# Nanobody edits at a helix and loop site on a DUF6036 protein

An aspartate sits just beyond the end of an alanine-rich helix, placing a negative charge beside a patch of small, nonpolar side chains. It marks the site that a nanobody (VHH) approaches on a DUF6036 domain-containing protein from Thermoleophilia. All structures and changes in binding described here are computational predictions, not observations.

Target sequence: MTPQAEDPDARRPPDVERIFATLAAHDVDYVVVGGLAVQTHGHMRTTFDIDIYPRPTPDNLGRLADALRALEARALNPGSEEIDISAAMLPRATLWQFDSRDGAIDVLHDAPGAPPYEELRAGALVIQLGGLEIAIAGRDDLISMKRAGARPVDLDDLAVLTEPPPPDN

Starting nanobody sequence: DVQLVESGGGVVQPGGSLRLSCVASGYSIKYLHIGWYRQAPGKEREKVAHIDPDGSTSYADSAKGRFTISRDESKNTVYLQMNSLRPEDTAAYYCRALSLESLRFYWGQGTLVTVSS

A model of the two together, with the target as the first chain:
Amino acid sequence: MTPQAEDPDARRPPDVERIFATLAAHDVDYVVVGGLAVQTHGHMRTTFDIDIYPRPTPDNLGRLADALRALEARALNPGSEEIDISAAMLPRATLWQFDSRDGAIDVLHDAPGAPPYEELRAGALVIQLGGLEIAIAGRDDLISMKRAGARPVDLDDLAVLTEPPPPDN
Amino acid sequence: DVQLVESGGGVVQPGGSLRLSCVASGYSIKYLHIGWYRQAPGKEREKVAHIDPDGSTSYADSAKGRFTISRDESKNTVYLQMNSLRPEDTAAYYCRALSLESLRFYWGQGTLVTVSS
Repeated sequence: MTPQAEDPDARRPPDVERIFATLAAHDVDYVVVGGLAVQTHGHMRTTFDIDIYPRPTPDNLGRLADALRALEARALNPGSEEIDISAAMLPRATLWQFDSRDGAIDVLHDAPGAPPYEELRAGALVIQLGGLEIAIAGRDDLISMKRAGARPVDLDDLAVLTEPPPPDN
Repeated sequence: DVQLVESGGGVVQPGGSLRLSCVASGYSIKYLHIGWYRQAPGKEREKVAHIDPDGSTSYADSAKGRFTISRDESKNTVYLQMNSLRPEDTAAYYCRALSLESLRFYWGQGTLVTVSS
């Protein structure tokens, strides 16, 4: 087994606390969606990225761009290797996939199946991470987004979200 | 427990300069996210500048090119150098820290900057 085939930095779970601390320190408004949000609704941790849905206002996207640059983020989308991260760049794709110093971050904009941001935020579950409040997309919104996405990973998440919770022992 | 004390505010003419200081105690600034915020009368508090634990900096559009955030770890102090000051820079200036250990925010009491003829 070679280190290149199992590059641990390329496959490690993100440093969740450092990513959320950086977003909070830059005053970014967002809701967590995707695999981490599925885990918060009572399922195993299996994600290698953090998926966020930011409030799509220019001021907030500017603060997010600053936070992403502080994380030394680089967009992995084809043809984007040299693009400066900016408020104007972020709405130009439904999904930006970033690799950062602290792990993978996916940023969604106008995603299929998502309600308008203010409704997504109003339906969110707030959890505590130390002294930080993190908004996690509600179960119905996650189901709606996963059904609209219909990717293999979305189908797996959907199956987990729609099954009864396991018995408590 | 992080405590922050700002200083360096005062009255200056347009085009002048001031340097604000934020002295931290109780924790080393190399493990803090530190930002400068300001609030003018009747307006909401807004971010001006930010420095991350690794030294990366960022600025609001209104501050870019005129303000510089920096730190001196030996004095446990973060600075805001403000140049080319304008009347619209008149505000109370606050520093805020986020500790990576506690994941909590801490605020200073603020220092007043007045830019007028």

Residues are numbered sequentially along each chain, with no antibody numbering scheme. The aspartate is target D27, which meets nanobody Y37, K47 and R96 in the starting design. CDR1 lies against the helix at target T22 and A25, CDR2 reaches toward H26, D66 and R101, and CDR3 extends from the helix to the segment L129 to L132. Each candidate is made from the best design so far and compared with it.

## 1. S58L

S58L, in CDR2, comes out far behind the starting design in the prediction. The serine rests against target D66, whereas the leucine candidate cannot be placed on the target with confidence. A larger, nonpolar side chain may be hard to accommodate beside that carboxylate.

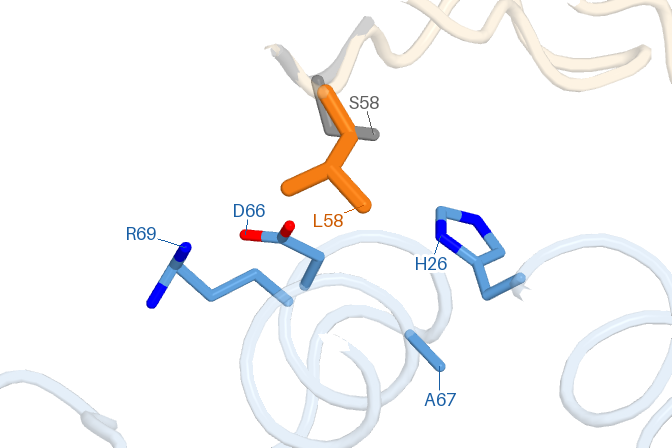
S58L overlaid on the earlier pose near target H26, D66 and R69, with the old side chain gray, the new one orange and target residues blue. Throughout, dashed lines are the polar contacts of just the one model drawn; a bond that most other predictions lack is treated as absent in the text.

## 2. D52G

With D52G, also in CDR2, the candidate falls far behind in the prediction. The aspartate forms a hydrogen bond with target H26. Glycine removes that side chain and makes the backbone more flexible, and either effect could explain why no reliable complex emerges.

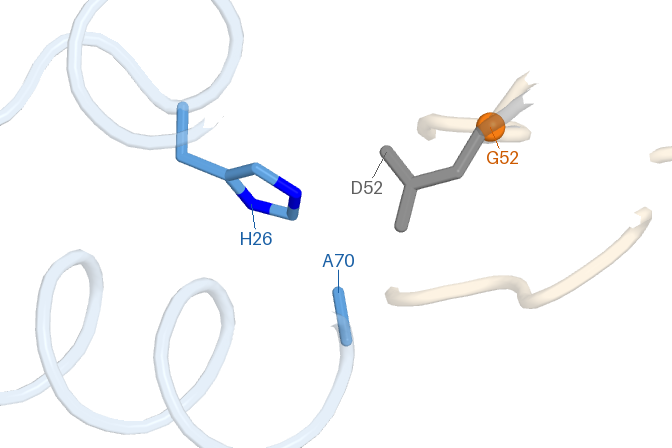
D52G overlaid on the earlier pose, with target H26 and A70.

## 3. R96I

The prediction puts R96I far behind. This CDR3 arginine forms a salt bridge with target D27 and a hydrogen bond to the backbone of A25. An isoleucine side chain can do neither, which probably accounts for the candidate's uncertain placement.

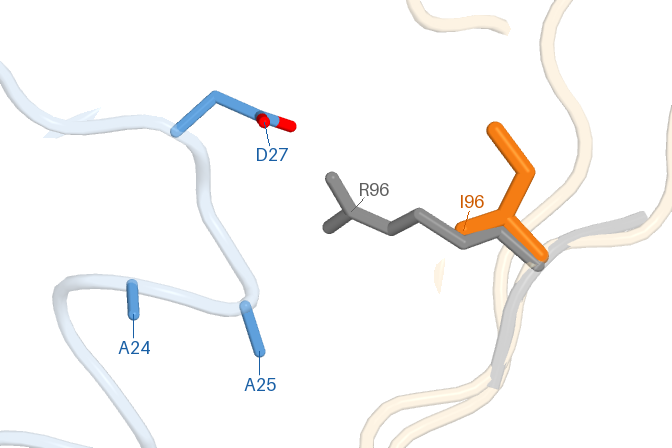
R96I beside target A24, A25 and D27, superposed on the earlier pose.

## 4. R96Q

R96Q also comes out far behind in the prediction. Glutamine can donate hydrogen bonds, but it is shorter than arginine and has no charge to pair with target D27. The binding mode is again unresolved, suggesting that polarity alone is insufficient.

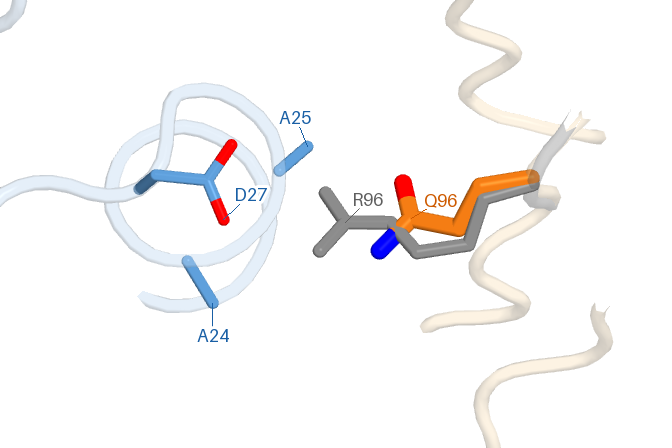
R96Q in the frame of the earlier pose, near target A24, A25 and D27.

## 5. R96K

R96K leaves the candidate far behind in the prediction. Lysine keeps the positive charge, yet yields no dependable pose. Together, the substitutions at this position suggest a need for arginine's broad guanidinium group, which can engage target D27 and the A25 backbone at once.

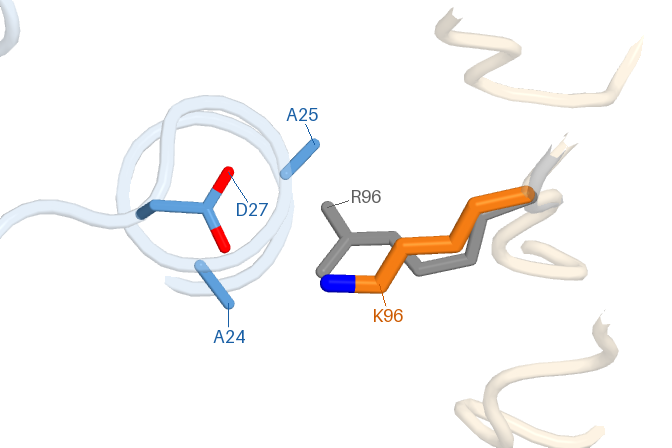
Target A24, A25 and D27 around R96K, overlaid on the earlier pose.

## 6. D52S

For D52S, the predicted result is far behind the starting design, which remains the best design so far. The aspartate's hydrogen bond to target H26 gives way to an uncertain complex. In these surroundings, serine's short, neutral hydroxyl appears to be a poor substitute for the carboxylate.

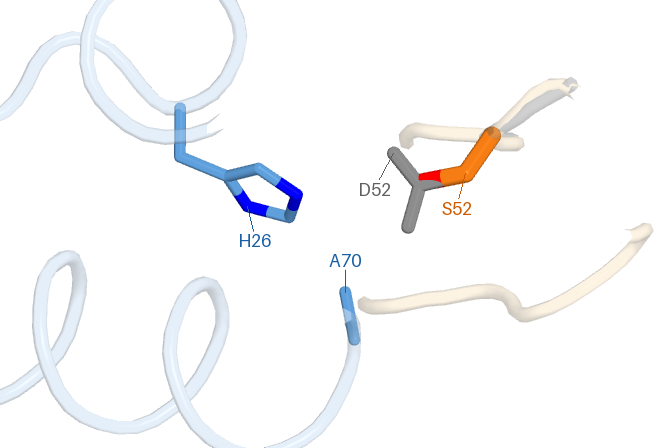
D52S superposed on the earlier pose, beside target H26 and A70.

## 7. S102T

S102T, in CDR3, comes out ahead in the prediction and is carried forward. Serine and threonine make the same backbone-to-backbone hydrogen bond with target G131, so the contacts do not explain the gain. Threonine's branched side chain might favor the loop shape that presents this backbone.

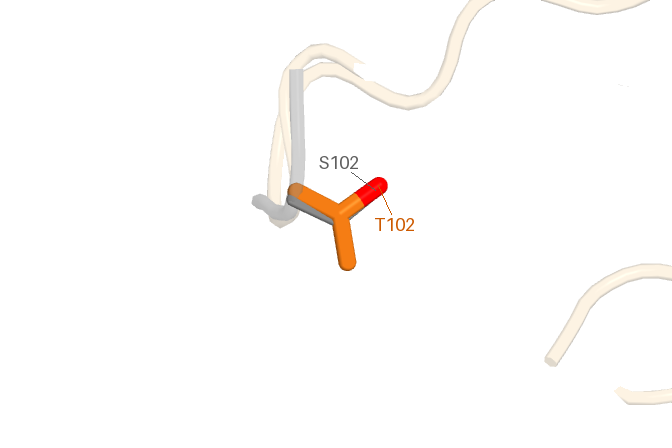
S102T in close-up, with no target residue near enough to be drawn.

## 8. H33S

The CDR1 edit H33S lands far behind in the prediction. The histidine ring lies against target T22 and A25, while the serine candidate has no well-defined placement. Serine is probably too small to cover this part of the helix.

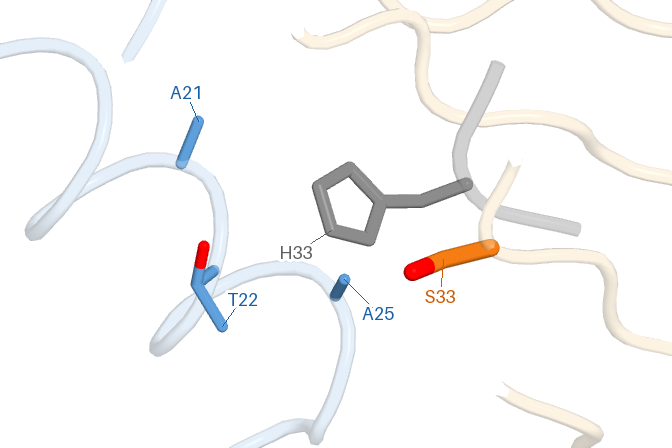
H33S with target A21, T22 and A25.

## 9. S58T, Y59H, L98K and L100G

Together, S58T and Y59H in CDR2 and L98K and L100G in CDR3 come out far behind in the prediction. Beforehand, S58 contacts target D66 and Y59 only grazes it, while L98 covers A21 and A25 and L100 lies at the fringe of R18 and A21. The new complex is too uncertain to assign contacts. A lysine charge against the alanines is a plausible liability, but no edit is isolated.

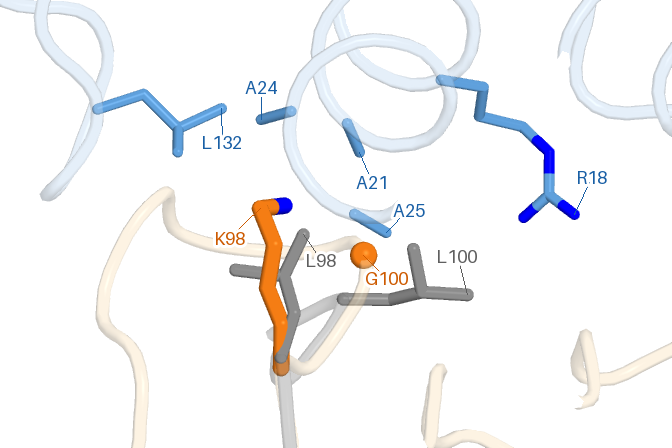
L98K and L100G overlaid on the earlier pose, near target R18, A21, A24 and A25.

## 10. F105A

F105A puts the candidate far behind in the prediction. This CDR3 phenylalanine sits against target A24 and L132, spanning the helix and the neighboring strand. Alanine leaves only a methyl group, and the lost nonpolar surface is a likely reason that the pose becomes unreliable.

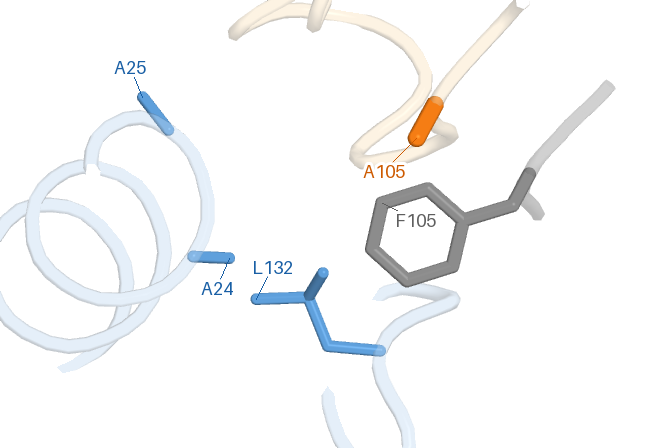
F105A with target A24, A25 and L132.

## 11. D52W, R96I, L98F and L103I

The combination of D52W, R96I, L98F and L103I finishes far behind in the prediction. The original residues engage target H26, D27 and the helix alanines, and L103 in CDR3 nestles against E17, L129, G130 and L132 while forming backbone hydrogen bonds with G131 and L132. No trustworthy arrangement replaces these contacts. Since R96I alone has a similar effect, the result says little about the other edits.

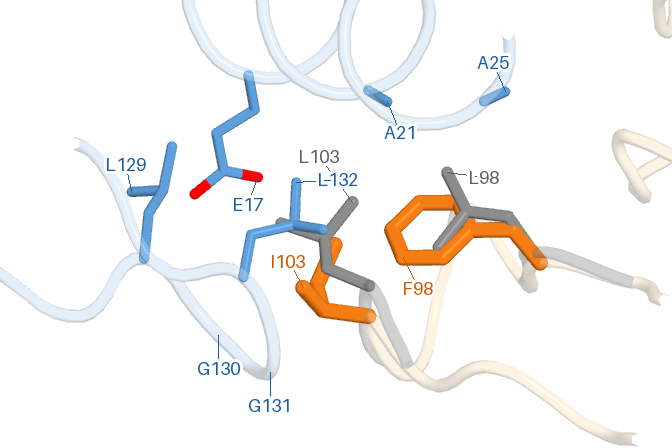
L103I and L98F superposed on the earlier pose, with target E17, A21, A25 and L129 to L132.

## 12. H33F

H33F comes out ahead in the prediction, and joins S102T in the best design so far. Phenylalanine keeps histidine's contacts with target T22 and A25 and also reaches A21. A larger, less polar ring plausibly suits this methyl-rich surface. Elsewhere, nanobody K47 loses its salt bridge with D27 and its hydrogen bond to the A25 backbone, and F105 loses contact with L132, so those interactions appear dispensable here.

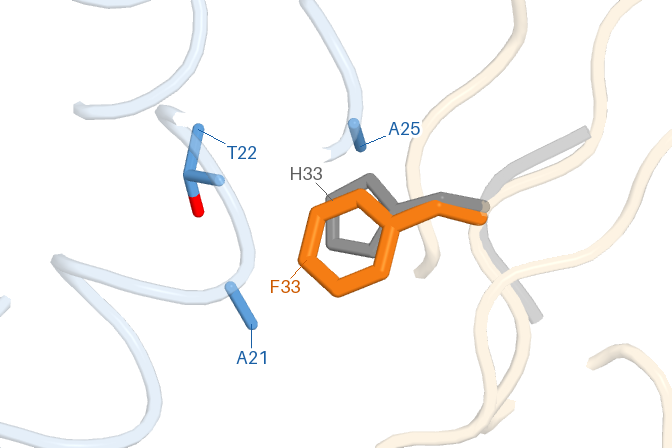
H33F with target A21, T22 and A25.

## 13. H50Y, S58H, L103N and R104Q

Combining H50Y, S58H, L103N and R104Q sends the candidate far behind in the prediction. Before the edits, H50 in CDR2 leans on target A25 and H26, S58 on D66, L103 on the patch around L129 and L132, and R104 in CDR3 on G131. Afterward the placement is uncertain. Asparagine may be too polar for the leucine's site, although crowding from the larger CDR2 residues could also contribute.

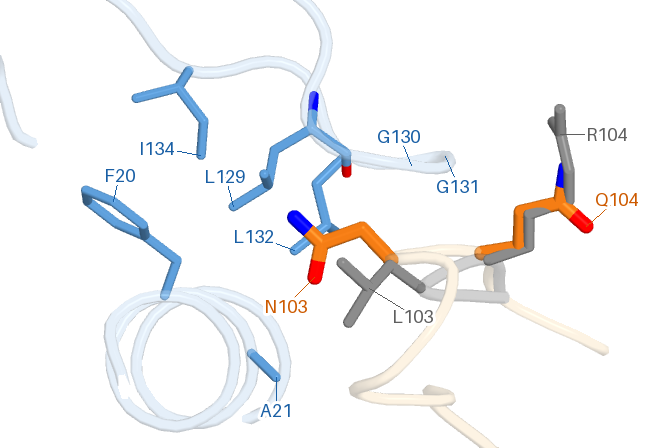
L103N and R104Q overlaid on the earlier pose, near target F20, A21, L129 to L132 and I134.

## 14. R104I

On its own, R104I comes out behind in the prediction. Arginine lies against target G131, whereas isoleucine makes only marginal contact. The shorter, branched side chain seems less able to reach this loop, and the arginine stays.

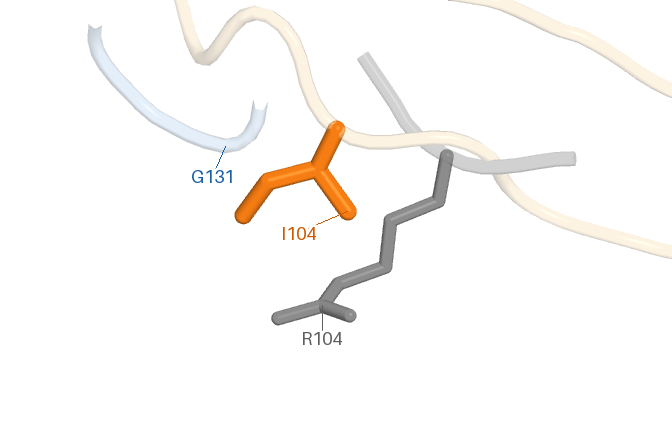
R104I beside target G131.

## 15. D52P, S58D, L100G and L103V

The prediction places the set D52P, S58D, L100G and L103V far behind. The old side chains meet target H26, D66, R18 and the L129 to L132 segment, respectively, and the new candidate does not settle into a credible pose. Proline constrains the backbone, aspartate could repel D66, and glycine and valine remove nonpolar bulk. These possible costs cannot be separated.

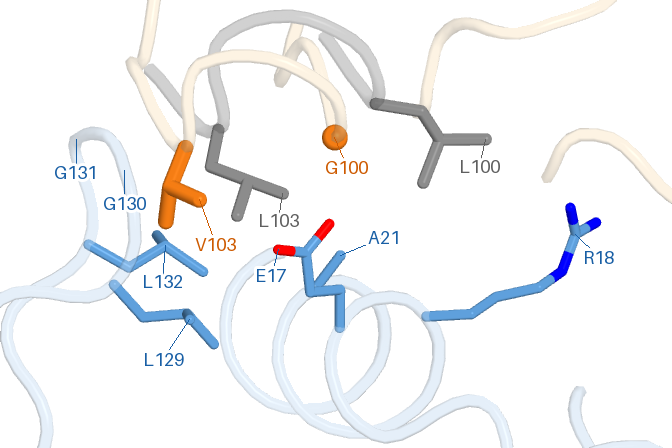
L103V and L100G in the frame of the earlier pose, with target E17, R18, A21 and L129 to L132.

## 16. S56I

With S56I in CDR2, the candidate moves ahead in the prediction, and the edit is kept alongside H33F and S102T. Both side chains touch target A70, but isoleucine offers its methyl group more nonpolar surface.

Other contacts shift too. Nanobody D54 gains a salt bridge with target R18 and is no longer close to the like charge of E72, while H50 loses contact with A25 and S58 with D66. The gain may reflect this improved charge arrangement as well as the local fit.

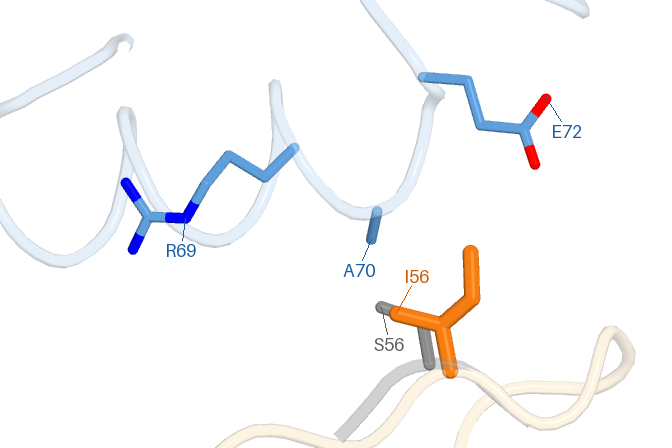
S56I with target R69, A70 and E72.

## 17. L98I

L98I comes out far behind in the prediction. Leucine contacts target A21 and A25, whereas isoleucine contacts A24 and A25. The side chains are equal in size and similarly nonpolar, so shape is the likely cause: branching nearer the backbone appears to cost the fit against A21.

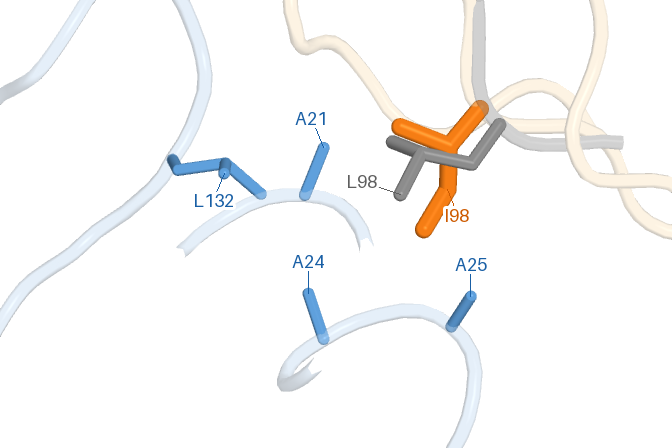
L98I with target A21, A24, A25 and L132.

## 18. I29V, F33H, D52S and D54E

Made together, I29V, F33H, D52S and D54E come out ahead in the prediction and are all retained. Position 29 in CDR1 has no persistent target contact before or after. The restored H33 keeps T22 and A25 but gives up A21. E54 preserves the salt bridges with target R18 and R101 and also lies against R101, plausibly because of its extra length. Elsewhere, I56 adds contact with E72 and S58 regains D66, while H50 loses a hydrogen bond to H26 and L100 loses contact with R18.

In this background D52 no longer bonds to H26 and only brushes A70, and S52 makes no lasting contact. That may explain why a substitution so costly in candidate 6 is tolerated now. No single edit can be credited with the gain.

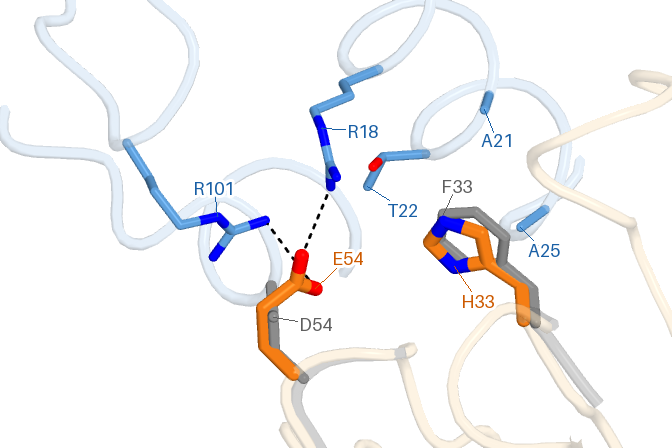
F33H and D54E with target R18, A21, T22, A25 and R101.

## The resulting design

Candidate 18 is the best design overall. It comes out far ahead of the start in the prediction, with a confidently modelled interface. It carries I29V, D52S, D54E, S56I and S102T, with position 33 back at histidine.

Final nanobody sequence: DVQLVESGGGVVQPGGSLRLSCVASGYSVKYLHIGWYRQAPGKEREKVAHISPEGITSYADSAKGRFTISRDESKNTVYLQMNSLRPEDTAAYYCRALSLETLRFYWGQGTLVTVSS

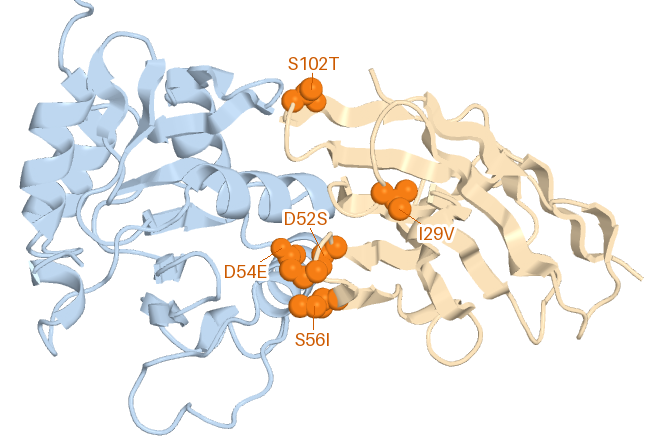
The whole final complex, with the target pale blue, the nanobody pale orange and side chains that differ from the start shown as orange spheres.

## What this target favors

The predictions favor an arginine at nanobody position 96, pairing with target D27 and the A25 backbone, while Y37 also hydrogen-bonds to D27. The adjacent helix favors closely fitted cover: a histidine or phenylalanine ring at 33, leucine at 98 and phenylalanine at 105.

At the target's G131 loop, the favored CDR3 has threonine at 102 and leucine at 103, both bonding through their backbones, followed by arginine at 104. Leucine 103 also supplies side-chain contact, though it is never varied alone. In CDR2, the predictions favor isoleucine at 56 against target A70, an acidic residue at 54 reaching R18 and R101, and a small serine at 58 beside D66.

They disfavor replacing R96, even with lysine, shrinking the rings at 33 or 105, and introducing isoleucine at 98 or 104 or leucine at 58. Position 52 depends on context: aspartate is favored while it bonds to target H26, and serine is tolerated in a design where that bond is already gone.